The target is a DUF4258 domain-containing protein from Armatimonas.

Target sequence: MVLQQCDVFSEMGFQKTVHFERRQVQRGIRDQVVILALKFGRRFYEKGGDRVFFLGRRQLPQGIAPQLADRAQGTAVVVSADGSLITTFRNPDFSKTLRHRQ

Starting minibinder: EEVSLRGFRRFFYGLAADAFRMLDEEDIEAIVRKSKSPSFAMAIFEDAAEEYRRVRGSGSKKARKIKKFLKIFFRVYREKRPDYKEDFEFFEF

Folding the sequences together gives this model.
């Protein structure tokens, strides 16, 4: 609560959960990557308003540093309808899976 | 860039089938607990179940991993959302 005015996620209408933060650390997914996914990611909606933001190569802004692009590509952020950041993970091959799934 | 519920299910089908090693029991619990509606959790389960039906009987590592994922998902869902357990009555592991 004390950090809300400096918290970019709160300004975007999102709140981190403890689980989300743990998964960021365990999976090496930095805040700047999460922000990219939330701003530029493909949005997948379901009936209850939950969302998944997927940051594929085509969603990355032009001029992004190649090293950041490599870390960010394939990141998924799962968000509840109320704006809670539930979990995040990275699968750099996911675009191939979605495109070529059997 | 916005995708319908059908597109959402296809997305999670890929996650369950190919990235299930990236999602553990705590991820499943967090998703199931935080979902406002059971349709989100059911979409994940149904998409993984569909892939399992395609690959079961092969004896592959993929088939075994998906089966384990489905059993964990079913257990967590039943424990945390008993109001919707009816949706799982048709599925056999």
């Amino acid at each position: 609560m004390v950090l809300q005015q400096c918290d970019v996620f709160s300004e975007m209408g999102f709140q981190k959960t403890v689980h989300f933060e743990r998964r960021q650390v365990q999976r090496g997914i930095r805040d700047q990557v999460v922000i990219l996914a939330l701003k530029f990611g493909r949005r997948f909606y379901e009936k209850g308003g939950d969302r998944v933001f997927f940051l594929g190569r085509r969603q990355l802004p032009q001029g992004i540093a190649p090293q950041l692009a490599d870390r960010a590509q394939g990141t998924a952020v799962v968000v509840s309808a109320d704006g809670s950041l539930i979990t995040t993970f990275r699968n750099p091959d996911f675009s191939k899976t979605l495109r070529h799934r059997q | 860039e916005e995708v319908s519920l059908r597109g959402f299910r296809r997305f999670f089908y890929g996650l369950a089938a190919d990235a299930f090693r990236m999602l553990d029991e705590e991820d499943i619990e967090a998703i199931v607990r935080k979902s406002k509606s059971p349709s989100f959790a059911m979409a994940i389960f149904e998409d993984a179940a569909e892939e399992y039906r395609r690959v079961r009987g092969s004896g592959s590592k993929k088939a075994r991993k998906i089966k384990k994922f489905l059993k964990i998902f079913f257990r967590v869902y039943r424990e945390k959302r008993p109001d919707y357990k009816e949706d799982f009555e048709f599925f056999e592991f």

Every structure and every change in binding described here is a computer's prediction, not a measurement.

Q: The binder's Glu26, in helix 3, forms salt bridges with target Arg22 and Arg23, while its Phe40, in helix 4, rests against target Glu46, Asp50, Val52 and Val78. Is predicted binding lower or higher after E26N and F40N?

A: Much lower, and the candidate has no reliable docking position. Asparagine supplies neither a negative charge for the arginines nor a nonpolar ring for the valines, so either mutation could be responsible. The starting design remains the incumbent.

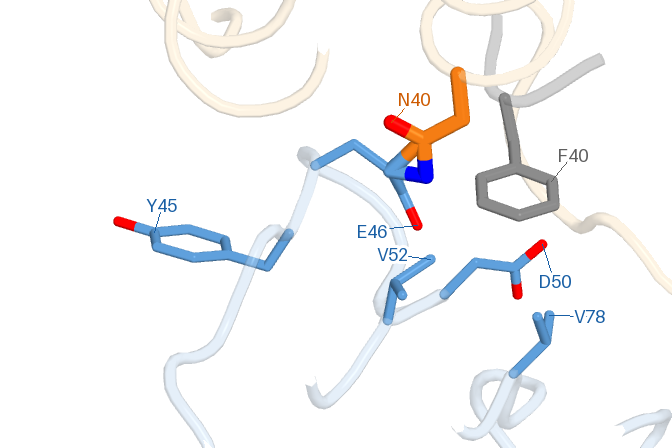
F40N beside target Tyr45, Glu46, Asp50, Val52 and Val78, with the old side chain gray, the new one orange and the target's residues blue. Here and below, any dashes link polar atoms that lie close in one sampled model; only those that persist from model to model count as bonds in the text.

Q: Binder Arg10 lies near the like-charged target Arg101, Leu15 contacts target Phe89 and Phe94, and Lys36 grazes target Gly48 and Asp50. Would R10K, L15V and K36E be worth keeping for predicted binding?

A: Not especially; it barely changes, and the incumbent stays. Lys10 and Glu36 find no lasting partners, and the shorter Val15 only brushes target Thr97. Leucine's contact with the phenylalanines appears dispensable.

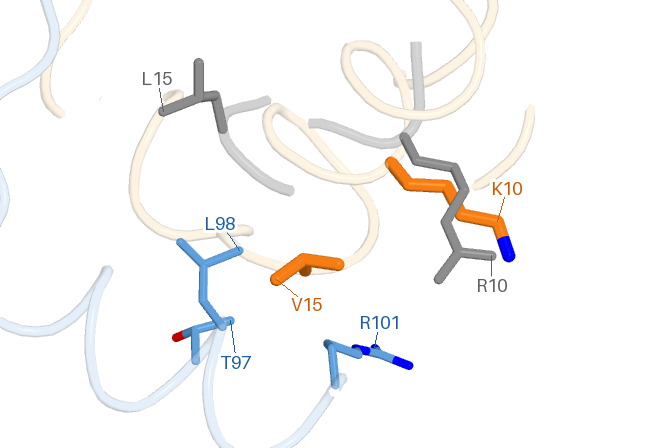
L15V and R10K near target Thr97, Leu98 and Arg101, with the old binder laid onto the new pose.

Q: Binder Met22, in helix 2, lies against target Phe89 and hydrogen-bonds through its backbone to target Arg27. Nearby, the binder's loop residue Asp24 pairs with target Arg23. Tighter or looser predicted binding after M22F and D24Q?

A: Looser, with no dependable pose, so both are dropped. Glutamine cannot form a salt bridge, and a rigid ring may fit poorly where flexible methionine sits, but the two effects cannot be separated.

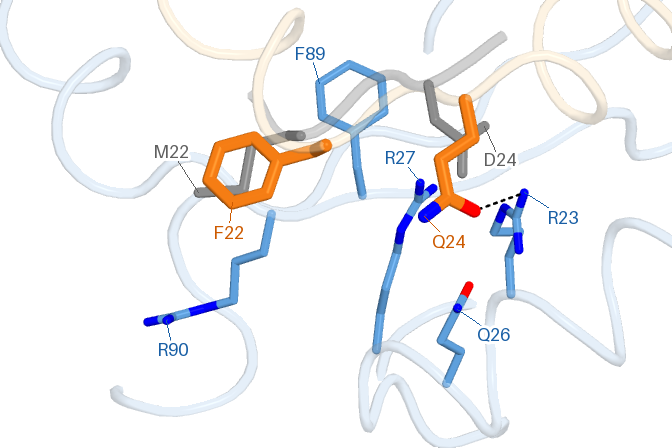
M22F and D24Q with target Arg23, Arg27 and Phe89.

Q: Glu2, at the binder's N-terminal tip, leans on target Tyr45. In the model, is E2D a gain, a loss or a wash?

A: A wash, and it is not kept. The shorter Asp2 loses touch with the target, and the salt bridge from binder Glu26 to target Arg22 also lapses. Neither contact seems essential.

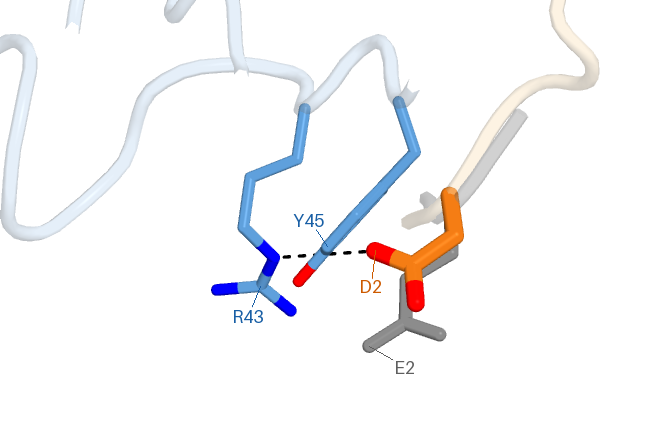
E2D near target Arg43 and Tyr45.

Q: Binder Phe12, in helix 2, touches target Val52, Leu23 touches target Phe89, and Ser39, in helix 4, hydrogen-bonds to target Glu46. How does predicted affinity change with F12D, L23A and S39D?

A: It rises, and this candidate becomes the incumbent. The pose shifts: Asp12 just reaches target Arg42, Ala23 still meets Phe89, and Asp39 lies against target Lys47. Binder Asp18 gains contacts with target Asn91 and Phe94. Acids beside basic residues may help, although no single mutation can be credited.

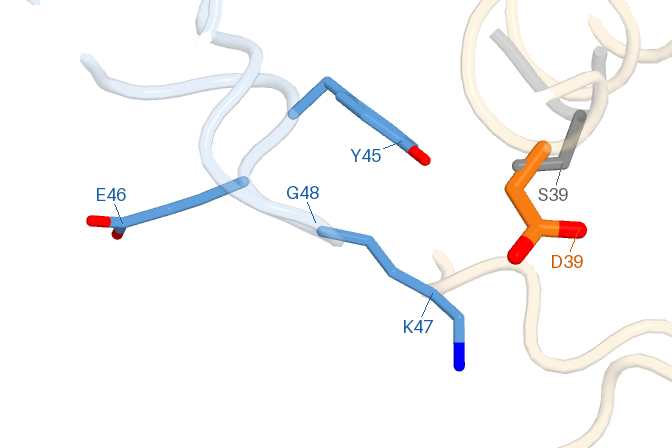
S39D alongside target Tyr45, Glu46, Lys47 and Gly48.

Q: Binder Asp27, in helix 3, hydrogen-bonds to target His19 and Thr87 and forms salt bridges with target Arg23 and Arg27. Binder Phe40 covers target Asp50, Val52 and Val78. Should D27E and F40R be avoided?

A: As a pair, yes: predicted binding drops sharply and no convincing complex emerges. Glutamate keeps the charge but may overreach a closely spaced network, while arginine brings a charge to nonpolar valines. The incumbent stands.

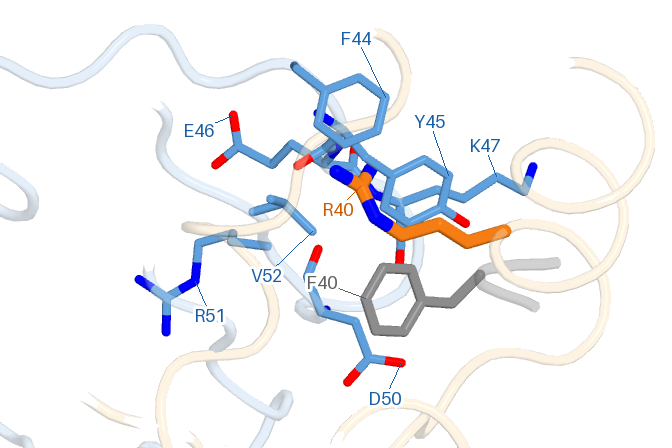
F40R near target Tyr45, Asp50, Arg51 and Val52, with the candidate laid onto the earlier pose.

Q: Binder Ala43, in helix 4, has no regular partner on the target. Is predicted binding lower or higher after A43N?

A: Higher, giving a new incumbent. Asn43 itself only skims target Tyr45 and Lys47, but the binder resettles. Its Ala16 and Ile44 now meet Tyr45 and its Lys36 meets target Asp82, while some contacts of its residues 8, 11 and 15 disappear. The benefit probably comes from this reseating.

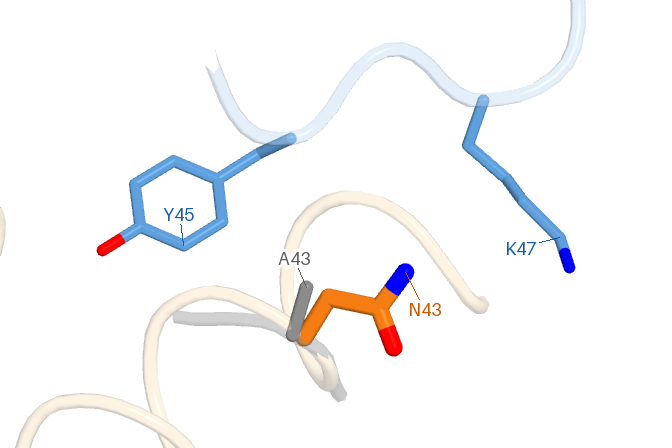
A43N next to target Tyr45 and Lys47.

Q: Binder Asp24 now bridges both Arg23 and Arg27 on a target helix. Would D24Y be worth keeping?

A: No, predicted binding declines steeply, and the model cannot place the binder with confidence. Tyrosine is bulky and uncharged. Together with the earlier glutamine candidate, this suggests that the arginines need a negative charge here.

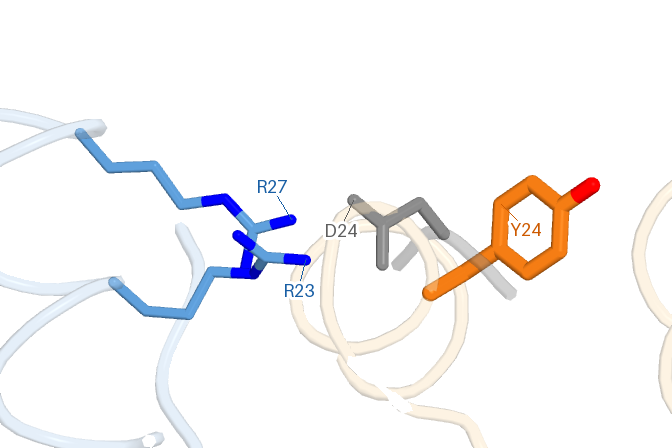
D24Y with target Arg23 and Arg27, the candidate laid onto the earlier pose.

Q: In the incumbent, binder Asp12 pairs with target Arg42 and touches target Phe44, while binder Met22 rests on target Phe89 and Asn91. Tighter or looser in the model after D12V and M22L?

A: Far looser, with no trustworthy pose, so neither is kept. Valine gives up the salt bridge, and branched leucine may not follow methionine's path across Phe89. Either could account for the loss.

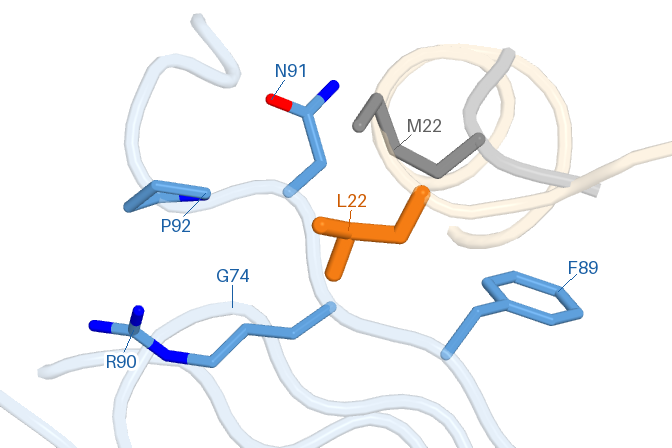
M22L near target Phe89, Arg90, Asn91 and Pro92, with the candidate laid onto the earlier pose.

Q: Binder Leu15 now contacts target Phe44, binder Asp27 holds its network with target His19, Arg23, Arg27 and Thr87, and binder Ile31 sits on target Val78 and Thr87. Are L15T, D27H and I31T a predicted gain, loss or wash?

A: A large loss, and the docking becomes uncertain. Histidine removes the negative charge from that network, a plausible cause, but the threonines also trade away nonpolar surface. All three are discarded.

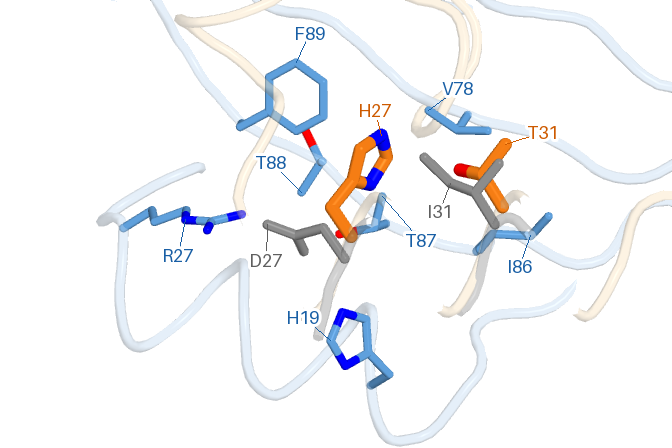
D27H and I31T near target His19, Arg27, Val78 and Thr87, with the candidate laid onto the earlier pose.

Q: Binder Phe20, in helix 2, nestles against target Val52, Val78 and Phe89. What happens to predicted affinity with F20Y?

A: It holds steady, and the incumbent stays. Tyr20 keeps no consistent contact, perhaps because its hydroxyl suits this oily patch poorly, and binder Asp18 and Ala19 each lose a partner. The contacts do not explain why this costs so little.

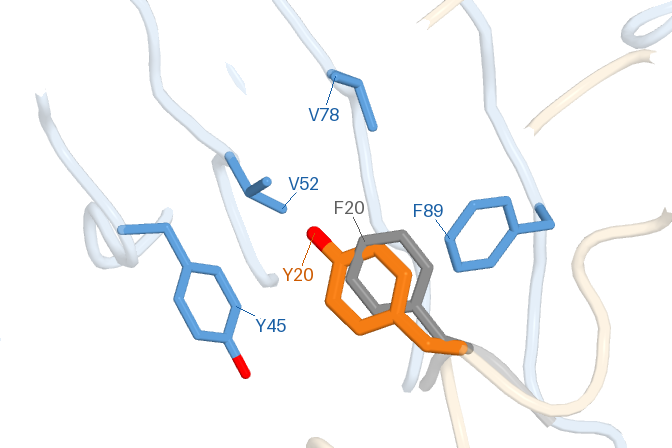
F20Y with target Tyr45, Val52, Val78 and Phe89.

Q: Binder Phe40 now fits among target Tyr45, Asp50, Arg51, Val52 and Val78. Should F40W be avoided?

A: Yes, predicted binding drops. Trp40 hydrogen-bonds to the backbone of Tyr45 and still touches Asp50, but leaves Arg51 and both valines. The larger ring probably cannot sit as deeply, and the new hydrogen bond does not appear to compensate.

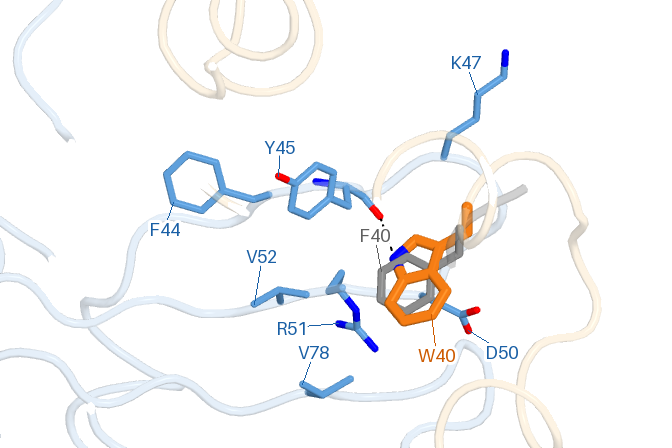
F40W among target Tyr45, Asp50, Arg51, Val52 and Val78.

Q: Take the same binder Phe40, set against the target's valines. Is predicted binding lower or higher after F40Y?

A: Much lower, with no credible pose, so Phe40 stays. Just one added hydroxyl separates the two residues. The site likely has neither spare room nor a partner for a buried polar group, which also fits the asparagine, arginine and tryptophan candidates.

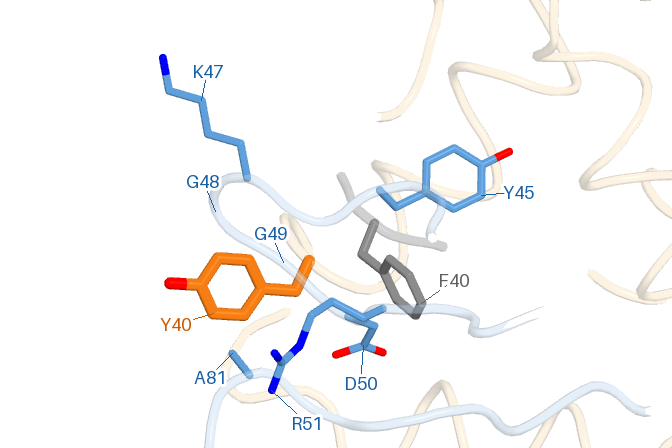
F40Y near target Tyr45, Lys47, Asp50, Arg51 and Ala81.

Q: The binder's loop residue Phe11 only brushes target Leu98, and its Leu15, in helix 2, contacts target Phe44. Would F11P and L15Y be worth keeping?

A: Yes, predicted binding improves, and the candidate takes over as incumbent. Pro11 rests on target Arg99, and Tyr15 reaches target Phe54, Phe94 and Leu98. The ring may suit that nonpolar cluster, or proline may steady the entry to helix 2; their contributions are not separated.

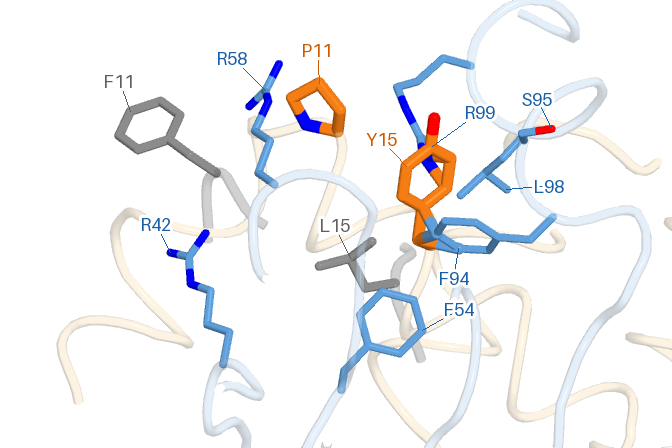
L15Y and F11P with target Phe54, Phe94, Leu98 and Arg99.

Q: Binder Gly7 and Arg10 have no stable target contacts, and binder Arg54 grazes target Arg101. Tighter or looser predicted binding after G7D, R10D and R54Q?

A: Far looser, so all are dropped. Asp7 and Gln54 find no partner, while Asp10 gains a salt bridge with target Arg42. However, the pose moves, separating binder Met22 from target Phe89 and binder Lys36 from target Asp82. The new charge pairing may come at the expense of the wider fit.

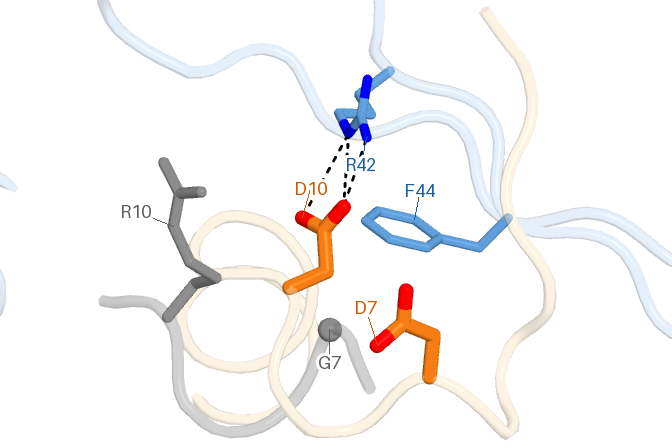
R10D and G7D near target Arg42 and Phe44, with the old binder laid onto the new pose.

Q: Binder Met22 lies on target Phe89 and Asn91, and binder Glu26 pairs with target Arg23. Gain, loss or wash in the model for M22I and E26Q?

A: A heavy loss, without a settled pose, and the incumbent remains. Isoleucine branches close to the backbone and may crowd Phe89, while glutamine removes the charge facing Arg23. The blame could lie with either.

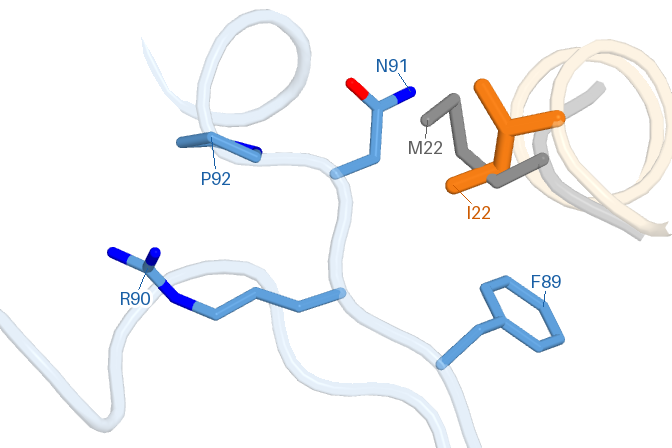
M22I beside target Phe89, Arg90, Asn91 and Pro92.

Q: Binder Tyr13, in helix 2, makes no persistent contact with the target. How does predicted affinity respond to Y13V?

A: It holds steady. Val13 makes none either, so side-chain size probably matters little here in this pose. Tyr13 is retained.

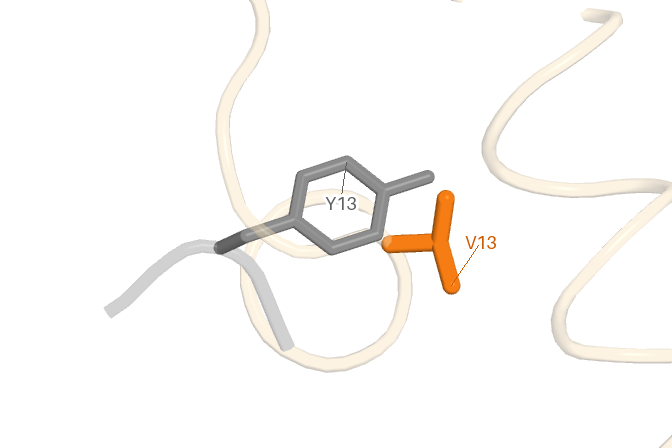
Y13V, with the old binder laid onto the new pose and no target residue close enough to draw.

Q: Binder Tyr15 presses against target Phe54, Phe94 and Leu98. Should Y15G be avoided?

A: No, it boosts predicted binding and becomes the incumbent. The pose shifts, and the backbone of Gly15 hydrogen-bonds to target Asn91. Binder Ala19 now meets Asn91 and binder Met22 moves to target Pro92, although binder Asp18 comes near the like-charged target Asp93. Removing the side chain may let helix 2 settle closer, so the earlier gain need not have depended on the ring.

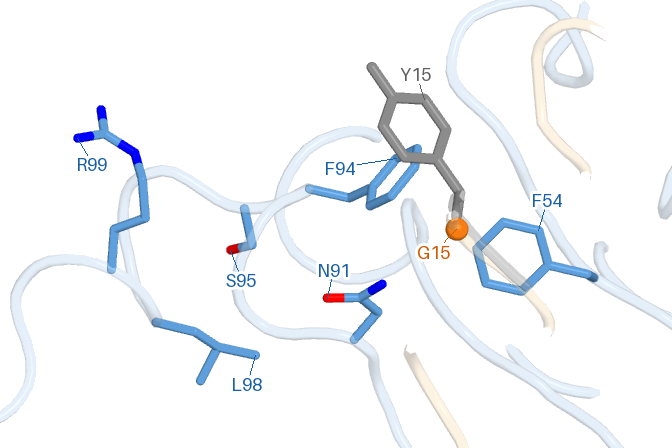
Y15G with target Phe54, Asn91, Phe94 and Leu98.

That candidate is the best overall. It carries F11P, F12D, L15G, L23A, S39D and A43N, has a confidently modelled interface, and is predicted to bind far better than the starting design.

Final sequence: EEVSLRGFRRPDYGGAADAFRMADEEDIEAIVRKSKSPDFAMNIFEDAAEEYRRVRGSGSKKARKIKKFLKIFFRVYREKRPDYKEDFEFFEF

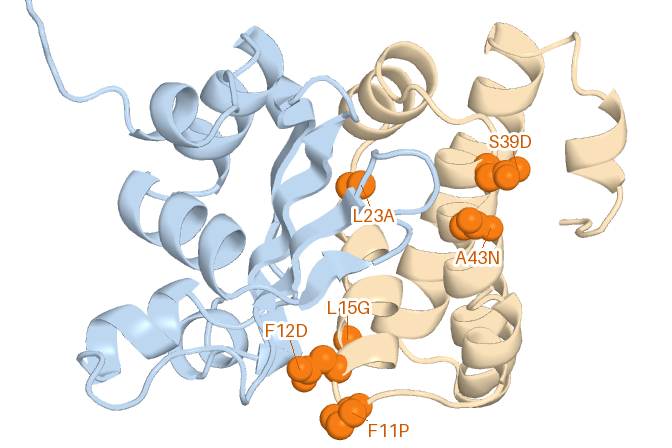
The whole final complex, with the target pale blue, the binder pale orange and the side chains that differ from the start as orange spheres.

So what does this target want from a binder? The predictions favor acids at binder positions 24, 26 and 27, facing target Arg22, Arg23 and Arg27, with Asp27 also bonding to target His19 and Thr87. The case is clearest for Asp24, the only one mutated alone. They also favor phenylalanine at binder position 40, against target Tyr45, Val52 and Val78, where even tyrosine and tryptophan fare worse.

Along binder helix 2, the predictions favor glycine at 15, near target Asn91, and methionine at 22, on target Phe89 and Pro92, though Met22 is only ever replaced alongside other mutations. Binder Phe20 covers the nonpolar strand surface but tolerates tyrosine. Binder Asn43 by target Tyr45 helps in the model, while Pro11, Asp12, Ala23 and Asp39 have support only in combination.

The predictions argue against neutralizing the acidic patch, adding bulk or polarity at position 40, and chasing an extra salt bridge or hydrogen bond that unsettles the rest of the interface.